The binder covered a mostly helical patch on an IrrE N-terminal-like domain-containing protein from Pseudonocardiaceae, where exposed hydrophobic side chains lay beside charged ones, arginines in particular. All structures and binding outcomes below were computed, not measured.

Target sequence: MDWGTGYDPCEHAEALGAEIVWSRKVEGLGDYRGGVIRLHPDLTQAEQRCTLAHEIVHHENRDDILGYCGIGWLDNRIEHRVHTIAARRLITVPELAEAARWSDHPIEVAEALVVDTRTLYTWLLDMTPAEYRDIRERARGRVRASLNDIRRYAARHLPRQRAG

Starting binder: QKLEISLKKIAKKDRLSDQTKKIKQVLSEILQKDVEGDSDTVIIDDDDINDDLVMKIKELLIEVKEEQQ

Structure prediction before any mutation:
């Protein structure tokens, strides 16, 4: 059964041969430096899933070679793209629609998907009109907000990305 | 709106002008128009930016950095 099989960042990192180190010395939830993914050891399950998925994208992009280049708008665009790729791996239309059948509260939806809210909002900003219609149909009328309302809410609640 | 790429922090000083020129040439071919900027900067219209171009610019900057020691 391929339905409901979620993306597993741990299995993905293993398949790529990515090196992971658990360190309290990271300044946030994780980073990608010198070809190594570093993760803070005290992350929640959702934080670990999302952070690892994010750093895997940096690994695939070989972002340790350039790092943050000091060009703020470019660093921001690269980071946003990384967040979007990770979000798209972590959340599928069927999974989101199922969560939306039971709750329209973003925090509860994110908890059900085992993701952080940044990942959920990033996904919602990238959602196509066709995906929105599919989610509405699958959720059997439980999604009452318009696509524009959802995008506006997600944009308002996403943290501003830091430039380098 | 105009977006600036400065190679001052990426390229070595004696290679800065040549590498800036190379990047301008590649981007001009991709965008099918002249790319502005002086001897150490590249100027791009915000309207030209998409995800593919962002990744191409990143690849070019990686090549510049790999040419340094």
């Amino acid at each position: 059964m391929d339905w409901g099989t979620g993306y597993d960042p741990c299995e993905h990192a293993e398949a790529l041969g990515a090196e992971i180190v658990w360190s309290r010395k990271v300044e946030g939830l994780g980073d990608y430096r010198g070809g190594v993914i570093r993760l803070h050891p005290d992350l929640t399950q959702a934080e670990q899933r999302c952070t690892l998925a994010h750093e895997i994208v940096h690994h695939e992009n070989r972002d340790d070679i350039l790092g943050y280049c000091g060009i703020g708008w470019l660093d921001n665009r690269i980071e946003h793209r990384v967040h979007t790729i990770a979000a798209r791996r972590l959340i599928t239309v069927p999974e989101l629609a199922e969560a939306a059948r039971w709750s329209d509260h973003p925090i509860e939806v994110a908890e059900a998907l085992v993701v952080d809210t940044r990942t959920l909002y990033t996904w919602l900003l990238d959602m196509t009109p066709a995906e929105y219609r599919d989610i509405r149909e699958r959720a059997r009328g439980r999604v009452r907000a318009s696509l524009n309302d959802i995008r506006r809410y997600a944009a308002r609640h996403l943290p501003r990305q830091r430039a380098g | 709106q105009k977006l600036e790429i400065s190679l001052k922090k990426i390229a070595k000083k004696d290679r800065l002008s040549d590498q800036t020129k190379k990047i301008k040439q590649v981007l001009s071919e991709i965008l099918q128009k002249d790319v502005e900027g002086d001897s150490d900067t590249v100027i791009i219209d915000d309207d030209d930016i998409n995800d593919d171009l962002v990744m191409k610019i990143k690849e070019l900057l990686i090549e510049v950095k790999e040419e340094q020691q």

At the outset, the binder's first strand lay against target Ile71 and Trp73, and a loop reached Trp73 and Arg77. Its second helix ran from target Arg77 and Arg81, past Leu74, Ile78 and Asp63, to Ile65 and Leu66. Each variant was made from the best design so far, the incumbent, and compared with it.

## Variant 1: Leu3Phe + Ile57Met

The predicted outcome of Leu3Phe + Ile57Met was a loss of binding. Phe3, in the first strand, rested on target Trp73 as leucine had. Met57, in the second helix, kept target Leu74 and also reached Trp73, while binder Val54 picked up Leu74. The added contacts did not explain the loss, and the starting design stayed.

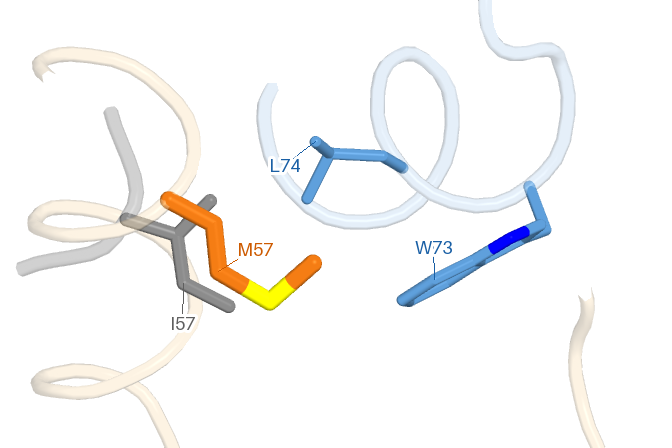
Ile57Met beside target Trp73 and Leu74, with the old side chain gray, the new one orange and target residues blue. These views use one predicted model apiece and draw its polar contacts as dashes; the description keeps to bonds found in a majority of the models.

## Variant 2: Glu4Asn + Val54Phe + Lys58Met

With Glu4Asn + Val54Phe + Lys58Met introduced, binding was predicted to weaken. Asn4 preserved the strand's backbone hydrogen bond to target Trp73. In the second helix, Phe54 spread from target Arg77 onto Leu74, Ile78 and Arg81, while binder Ile57 lost Leu74. Met58 touched target Leu66 and Ile78 but gave up the salt bridge to Asp63. Crowding by the ring or the missing charge could have been responsible.

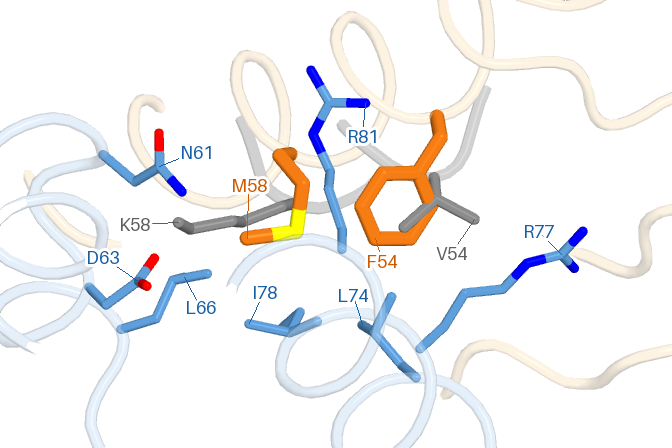
Val54Phe and Lys58Met with target Asp63, Leu66, Leu74, Arg77, Ile78 and Arg81.

## Variant 3: Asp51Asn

The binder was altered by Asp51Asn, and its predicted grip loosened sharply. Asp51, early in the second helix, had formed a salt bridge with target Arg81; with asparagine, the binder could not be placed reliably. The two side chains are nearly the same size, which suggested that negative charge mattered beside the target's arginines.

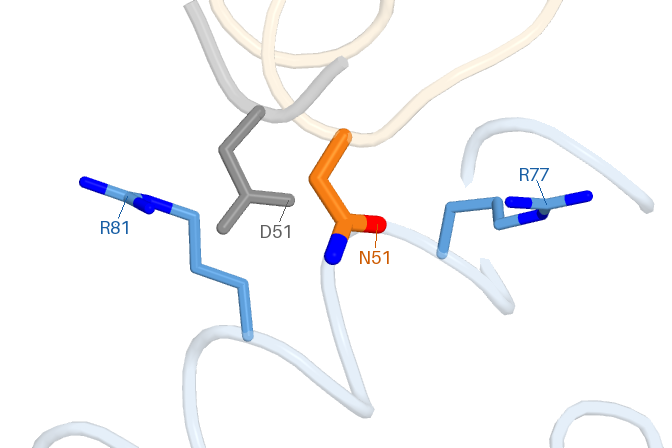
Asp51Asn near target Arg77 and Arg81.

## Variant 4: Leu3Gly + Ile57Ala + Glu66Arg

For Leu3Gly + Ile57Ala + Glu66Arg, the computed outcome was a large loss, with no dependable binding arrangement. The original residues had covered target Trp73, Leu74 and Ile65, respectively. Glycine and alanine removed hydrophobic bulk, and arginine reversed a charge near target Arg62. Any of these could have hurt.

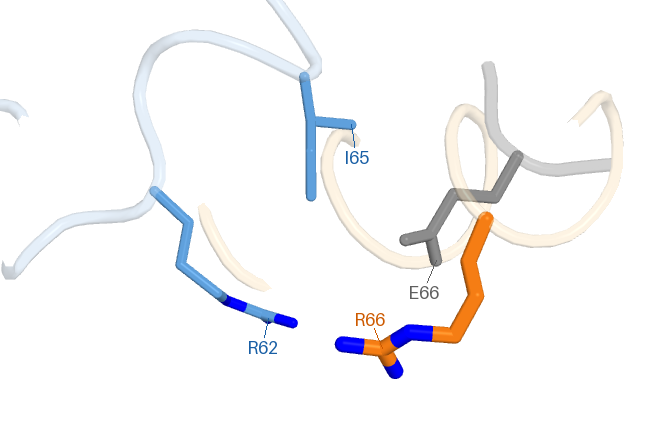
Glu66Arg near target Arg62 and Ile65, with the variant laid onto the earlier design's pose.

## Variant 5: Asn50Thr

When Asn50Thr was introduced, predicted binding improved, and this variant became the incumbent. Neither residue, in the loop just before the second helix, made lasting contact with the target, so contacts did not explain the gain. An indirect effect on the binder's neighbouring Ile49 and Asp51 was one possibility.

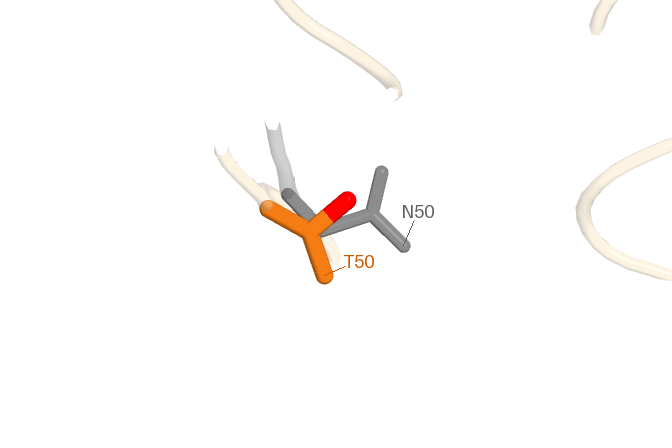
Asn50Thr, with no target residue close enough to be drawn.

## Variant 6: Val26Ala + Met55Gln + Lys65Tyr

Val26Ala + Met55Gln + Lys65Tyr left the modelled grip about as it was. Position 26, in the first helix, stayed out of the interface. Gln55 added a hydrogen bond to target Arg81, which methionine had only leaned on, and reached Asn61. Tyr65 settled onto target Ile65 and Leu66, which lysine had grazed in the incumbent. Binder Lys58 gained target Leu66 and the Gly67 backbone, but binder Asp51 lost its Arg81 salt bridge. Gains and losses may have cancelled, and nothing was carried forward.

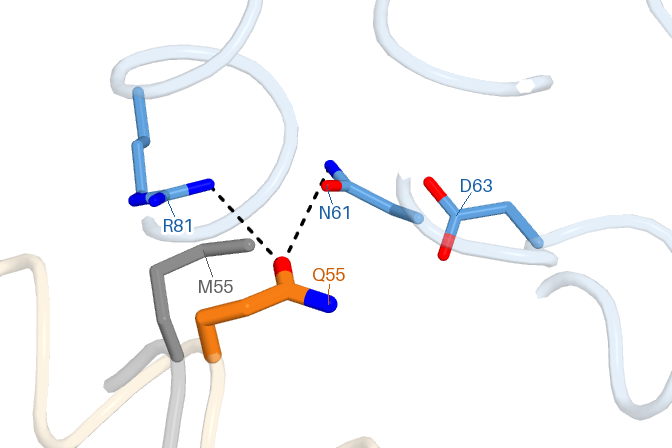
Met55Gln with target Asn61, Asp63 and Arg81.

## Variant 7: Ile5Thr + Asp46Ser + Ile49Tyr

The predicted result of Ile5Thr + Asp46Ser + Ile49Tyr was a steep loss, and no convincing complex emerged. Ile5 had lain on target Ile71 and Trp73, Ile49 on Trp73 and Arg77, and Asp46 had only brushed Arg77. A more polar residue in the strand or a bulky ring in the loop might have spoiled the fit around the tryptophan, but neither was isolated.

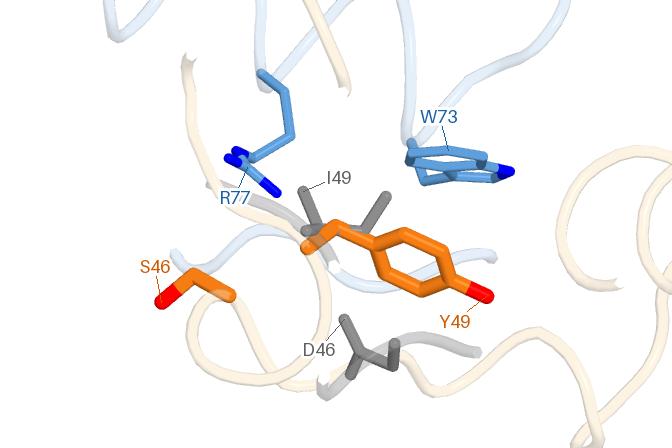
Ile49Tyr and Asp46Ser near target Trp73 and Arg77.

## Variant 8: Leu3Lys + Ile49Val + Leu61His

With Leu3Lys + Ile49Val + Leu61His, binding was expected to weaken greatly, and the binder's placement became uncertain. Leu3 and Ile49 had both contacted target Trp73, and binder Leu61, in the second helix, had met target Leu66. Each replacement was smaller or more polar, plausibly a poorer cover for hydrophobic surface, though the blame could not be divided.

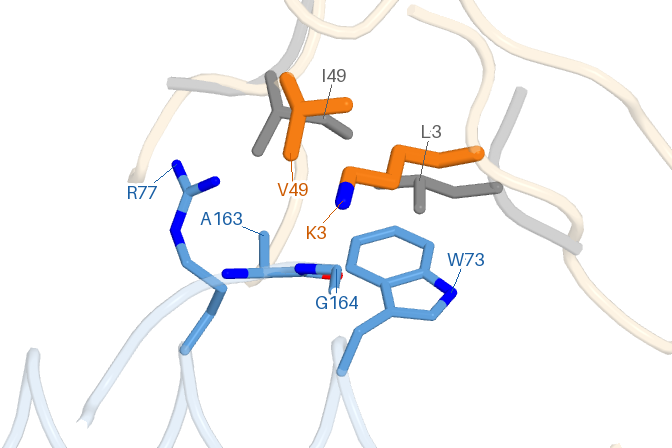
Ile49Val and Leu3Lys with target Trp73, Arg77, Ala163 and Gly164.

## Variant 9: Leu3Lys + Lys58Arg

The binder was changed by Leu3Lys + Lys58Arg, and its predicted hold stayed about the same, so the incumbent stood. Lys3 still lay on target Trp73, presumably through its hydrocarbon stem, which shifted suspicion in variant 8 toward the other mutations. Arg58 kept target Ile78 and the Asp63 salt bridge, trading a hydrogen bond to the Asn61 backbone for contact with Leu66. Binder Asp51 lost its bridge to target Arg81, so that particular pairing seemed dispensable.

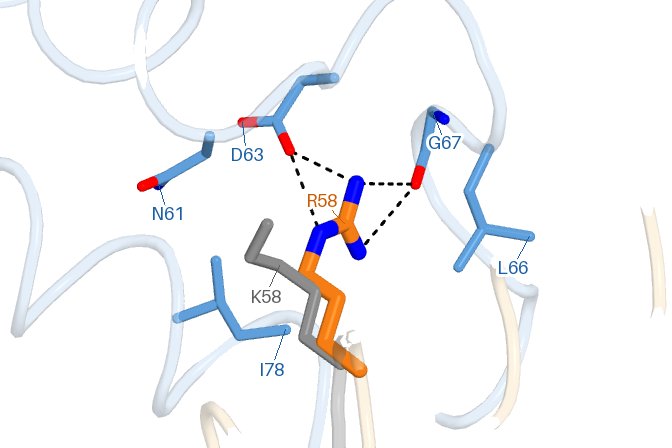
Lys58Arg among target Asn61, Asp63, Leu66, Gly67 and Ile78.

## Variant 10: Lys8Tyr + Asp46Ile + Asp51Glu

The outcome of Lys8Tyr + Asp46Ile + Asp51Glu was a large drop in predicted binding, without a trustworthy docked structure. Of the two loop residues, Lys8 had made no consistent contact and Asp46 had skimmed target Arg77. Asp51 had been paired with target Arg81. Glutamate kept that charge, so either its extra length or the accompanying mutations probably did the damage.

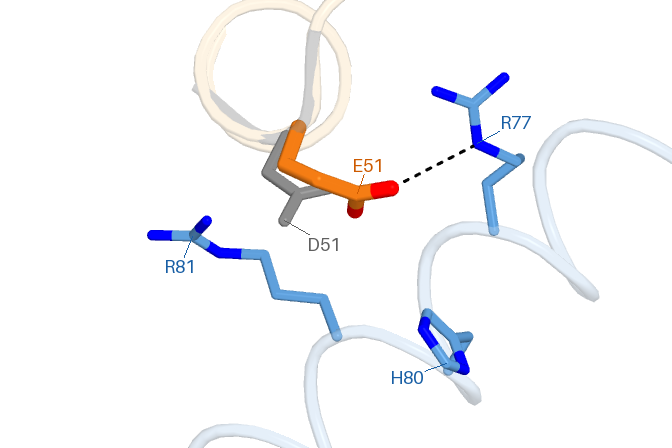
Asp51Glu near target Arg77, His80 and Arg81.

## Variant 11: Glu66Gln

Once Glu66Gln was introduced, predicted binding stayed about the same, and the mutation was not kept. In the incumbent, this glutamate at the far end of the second helix formed a salt bridge with target Arg62; glutamine rested on target Ile65 instead. The bridge apparently added little, as is common for exposed pairs at an interface's rim.

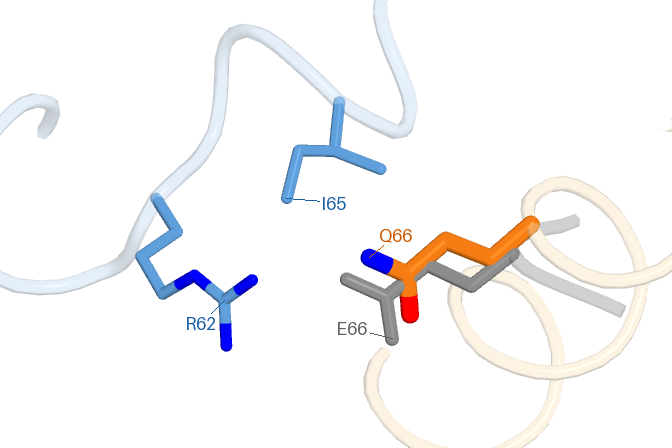
Glu66Gln beside target Arg62 and Ile65.

## Variant 12: Lys58Arg + Lys65Tyr

Lys58Arg + Lys65Tyr kept the computed grip much as before, leaving the incumbent in place. Arg58 retained the salt bridge to target Asp63 and hydrogen-bonded to the backbone of Leu66 and Gly67 instead of Asn61. Tyr65 again covered target Ile65 and Leu66 more fully than lysine. Either long, positive side chain seemed to serve at binder position 58.

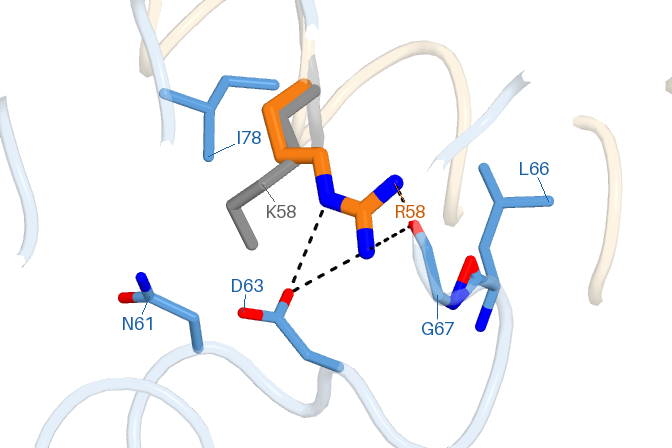
Lys58Arg with target Asn61, Asp63, Leu66, Gly67 and Ile78.

## Variant 13: Ile49Gln

For Ile49Gln, the predicted outcome was a severe loss, and the binder no longer settled into a credible position. The loop isoleucine had nestled against target Trp73 and Arg77, and a flexible, polar amide was probably a poor substitute. Tyrosine and valine here had also appeared in much poorer variants, hinting that shape mattered as well as hydrophobicity.

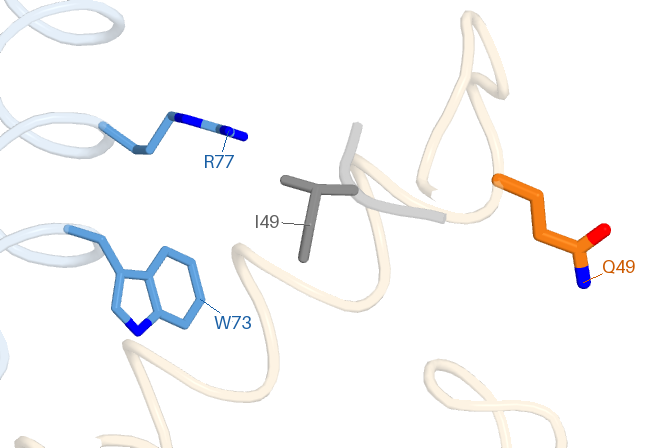
Ile49Gln near target Trp73 and Arg77, with the variant laid onto the earlier design's pose.

## Variant 14: Ile5Val + Ser6Leu + Leu61Phe

With Ile5Val + Ser6Leu + Leu61Phe, binding was predicted to weaken drastically, leaving the complex ill-defined. Ile5 had contacted target Ile71 and Trp73, Ser6 had scarcely reached Ile71, and binder Leu61 had sat against target Leu66. All the replacements were hydrophobic, so a mismatch in size or shape seemed likely, though its location was unclear.

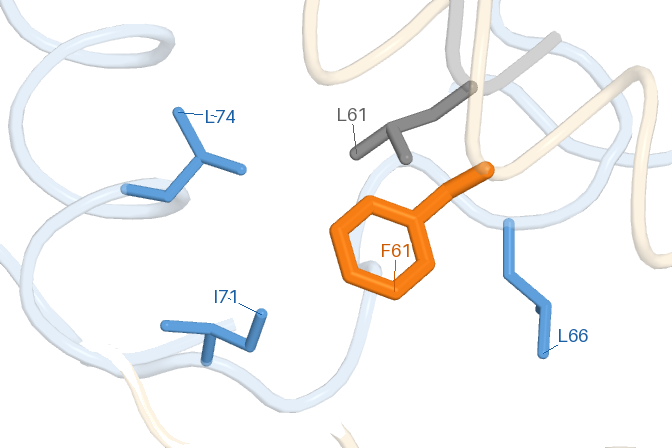
Leu61Phe near target Leu66, Ile71 and Leu74.

## Variant 15: Glu4Lys + Glu59Asp + Lys65Tyr

The binder was altered by Glu4Lys + Glu59Asp + Lys65Tyr, and its predicted grip tightened, making this the incumbent. Lys4 kept the hydrogen bond to target Trp73, a backbone interaction that needs no particular side chain. Position 59, in the second helix, stayed off the target. Tyr65 covered target Ile65 and Leu66, and binder Lys58 gained packing on Leu66 and hydrogen bonds to the Leu66 and Gly67 backbone. Tyrosine had brought no net gain in variants 6 and 12, so the credit went to the combination.

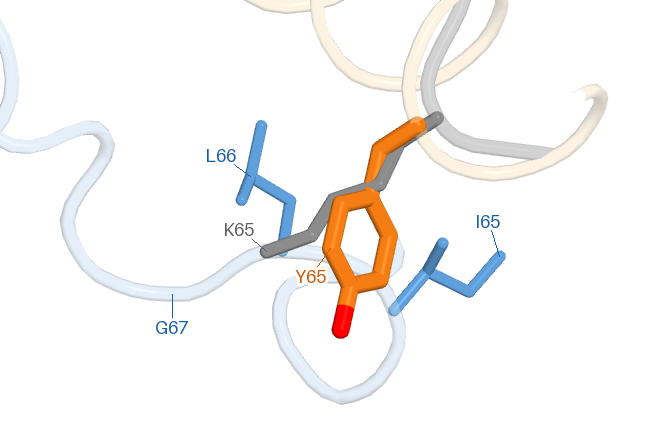
Lys65Tyr against target Ile65, Leu66 and Gly67.

## Variant 16: Met55Gln

The computed outcome of Met55Gln was no real change in binding, and the incumbent remained. Methionine had lain on target Ile78 and Arg81. Glutamine left Ile78 and hydrogen-bonded to Asn61 and Arg81, while binder Asp51 lost its salt bridge to Arg81. It looked like an even exchange.

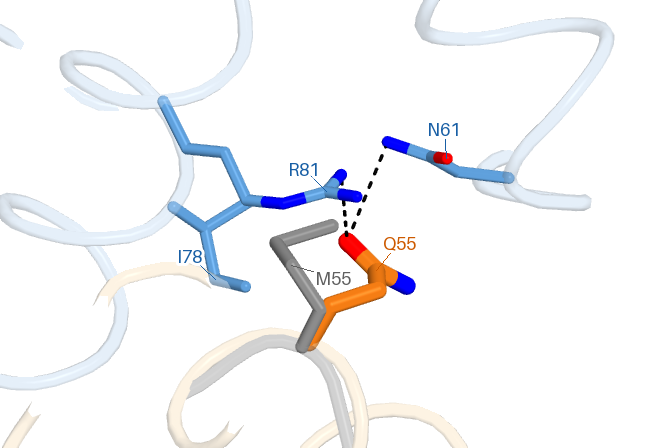
Met55Gln with target Asn61, Ile78 and Arg81.

## Variant 17: Ile5Leu + Met55Gln

When Ile5Leu + Met55Gln was introduced, expected binding stayed about level, and neither mutation was adopted. Leu5 preserved the contacts with target Ile71 and Trp73, and binder Ile44 also reached Trp73. Gln55 hydrogen-bonded to target Arg81 and left Ile78, and binder Asp51 again lost its bridge. Position 5 appeared to accept another hydrophobic residue of equal size.

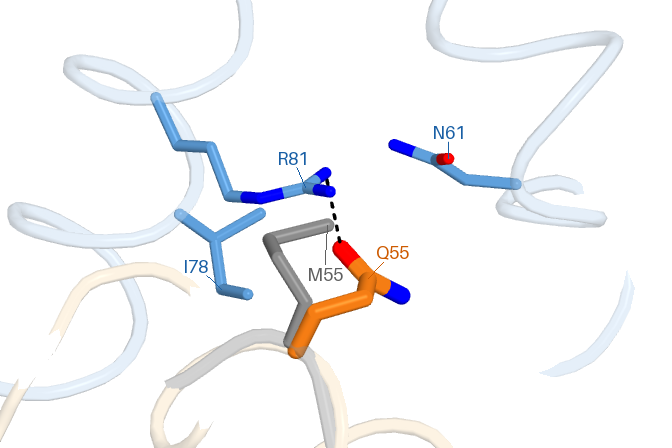
Met55Gln near target Asn61, Ile78 and Arg81.

## Variant 18: Val54Ala + Met55Gln

Val54Ala + Met55Gln tightened the modelled grip, and both mutations were carried forward. Valine had pressed on target Arg77 and Ile78, whereas alanine only grazed them and Leu74. Gln55 now hydrogen-bonded to target Asn61 and Arg81 while keeping Ile78. Binder Asp51 moved its salt bridge from target Arg81 to Arg77, replacing binder Asp46 there. Binder Ile49 gained a backbone hydrogen bond to Arg77, and binder Leu61 lost contact with target Cys69.

Because Met55Gln alone had been neutral, alanine made the difference, at least alongside glutamine. It may have left room for the polar contacts to rearrange, which would also fit the loss seen with the bulky Phe54 in variant 2.

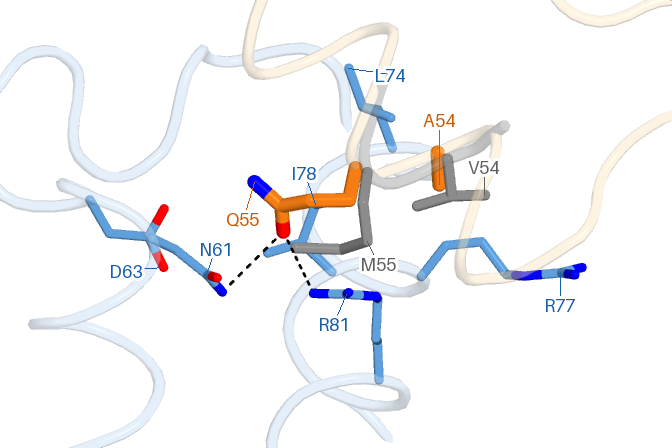
Met55Gln and Val54Ala with target Asn61, Asp63, Leu74, Arg77, Ile78 and Arg81.

## Variant 19: Gln55Asn + Tyr65His

The predicted outcome of Gln55Asn + Tyr65His was a heavy loss. Asn55, one carbon shorter, lost target Asn61 and Arg81 and hardly reached Ile78. His65 kept target Leu66 but not Ile65. Binder Leu61 regained target Cys69, but the hydrogen bonds from binder Ile49 to target Arg77 and from binder Asp51 to target His80 disappeared, as did binder Asp52's salt bridge to target Arg81. Insufficient reach at position 55 was a plausible cause, though histidine could have contributed.

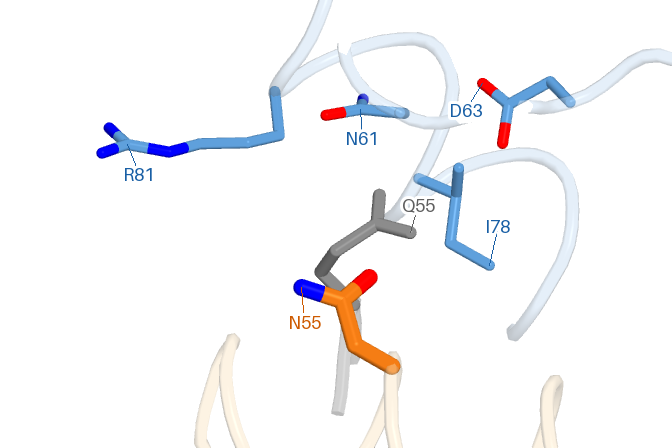
Gln55Asn near target Asn61, Asp63, Ile78 and Arg81.

## What the predictions favored

Variant 18 was the best design overall. It carried Glu4Lys + Asn50Thr + Val54Ala + Met55Gln + Glu59Asp + Lys65Tyr, had a confidently modelled interface, and was predicted to bind far better than the starting design.

Final binder: QKLKISLKKIAKKDRLSDQTKKIKQVLSEILQKDVEGDSDTVIIDDDDITDDLAQKIKDLLIEVYEEQQ

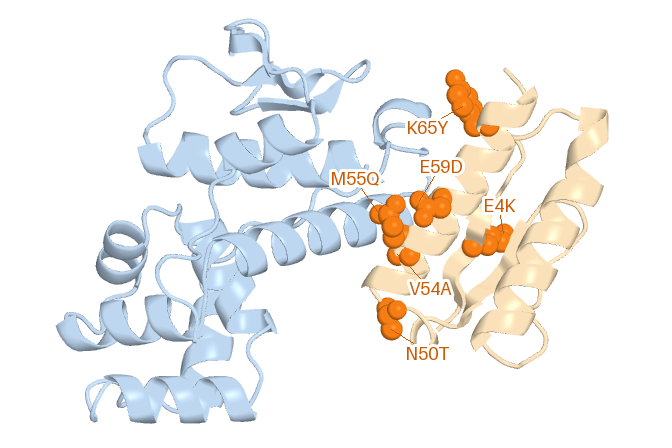
The whole final complex, with the target pale blue, the binder pale orange and side chains that differ from the start as orange spheres.

The predictions favored hydrophobic cover for target Trp73 and Ile71, from isoleucine at binder position 49 and isoleucine or leucine at 5, with a backbone hydrogen bond from position 4. Binder Ile57 and Ile62 covered target Leu74, Ile65 and Leu66. Tyr65 added to that cover, though it was never tested alone.

Around target Arg77, His80 and Arg81, they favored aspartate at binder position 51, supported by Asp52, and a small residue at 54 beside a glutamine at 55 long enough to reach target Asn61 and Arg81. Lysine or arginine at binder position 58 suited target Asp63, while the charge at binder position 66 was optional.

The clearest things to avoid were neutralizing binder Asp51 and making binder position 49 polar. On evidence from combined mutations only, the predictions also disfavored bulk at 54, a short side chain at 55, loss of charge at 58, smaller residues at 5 or 57, and rings at 61.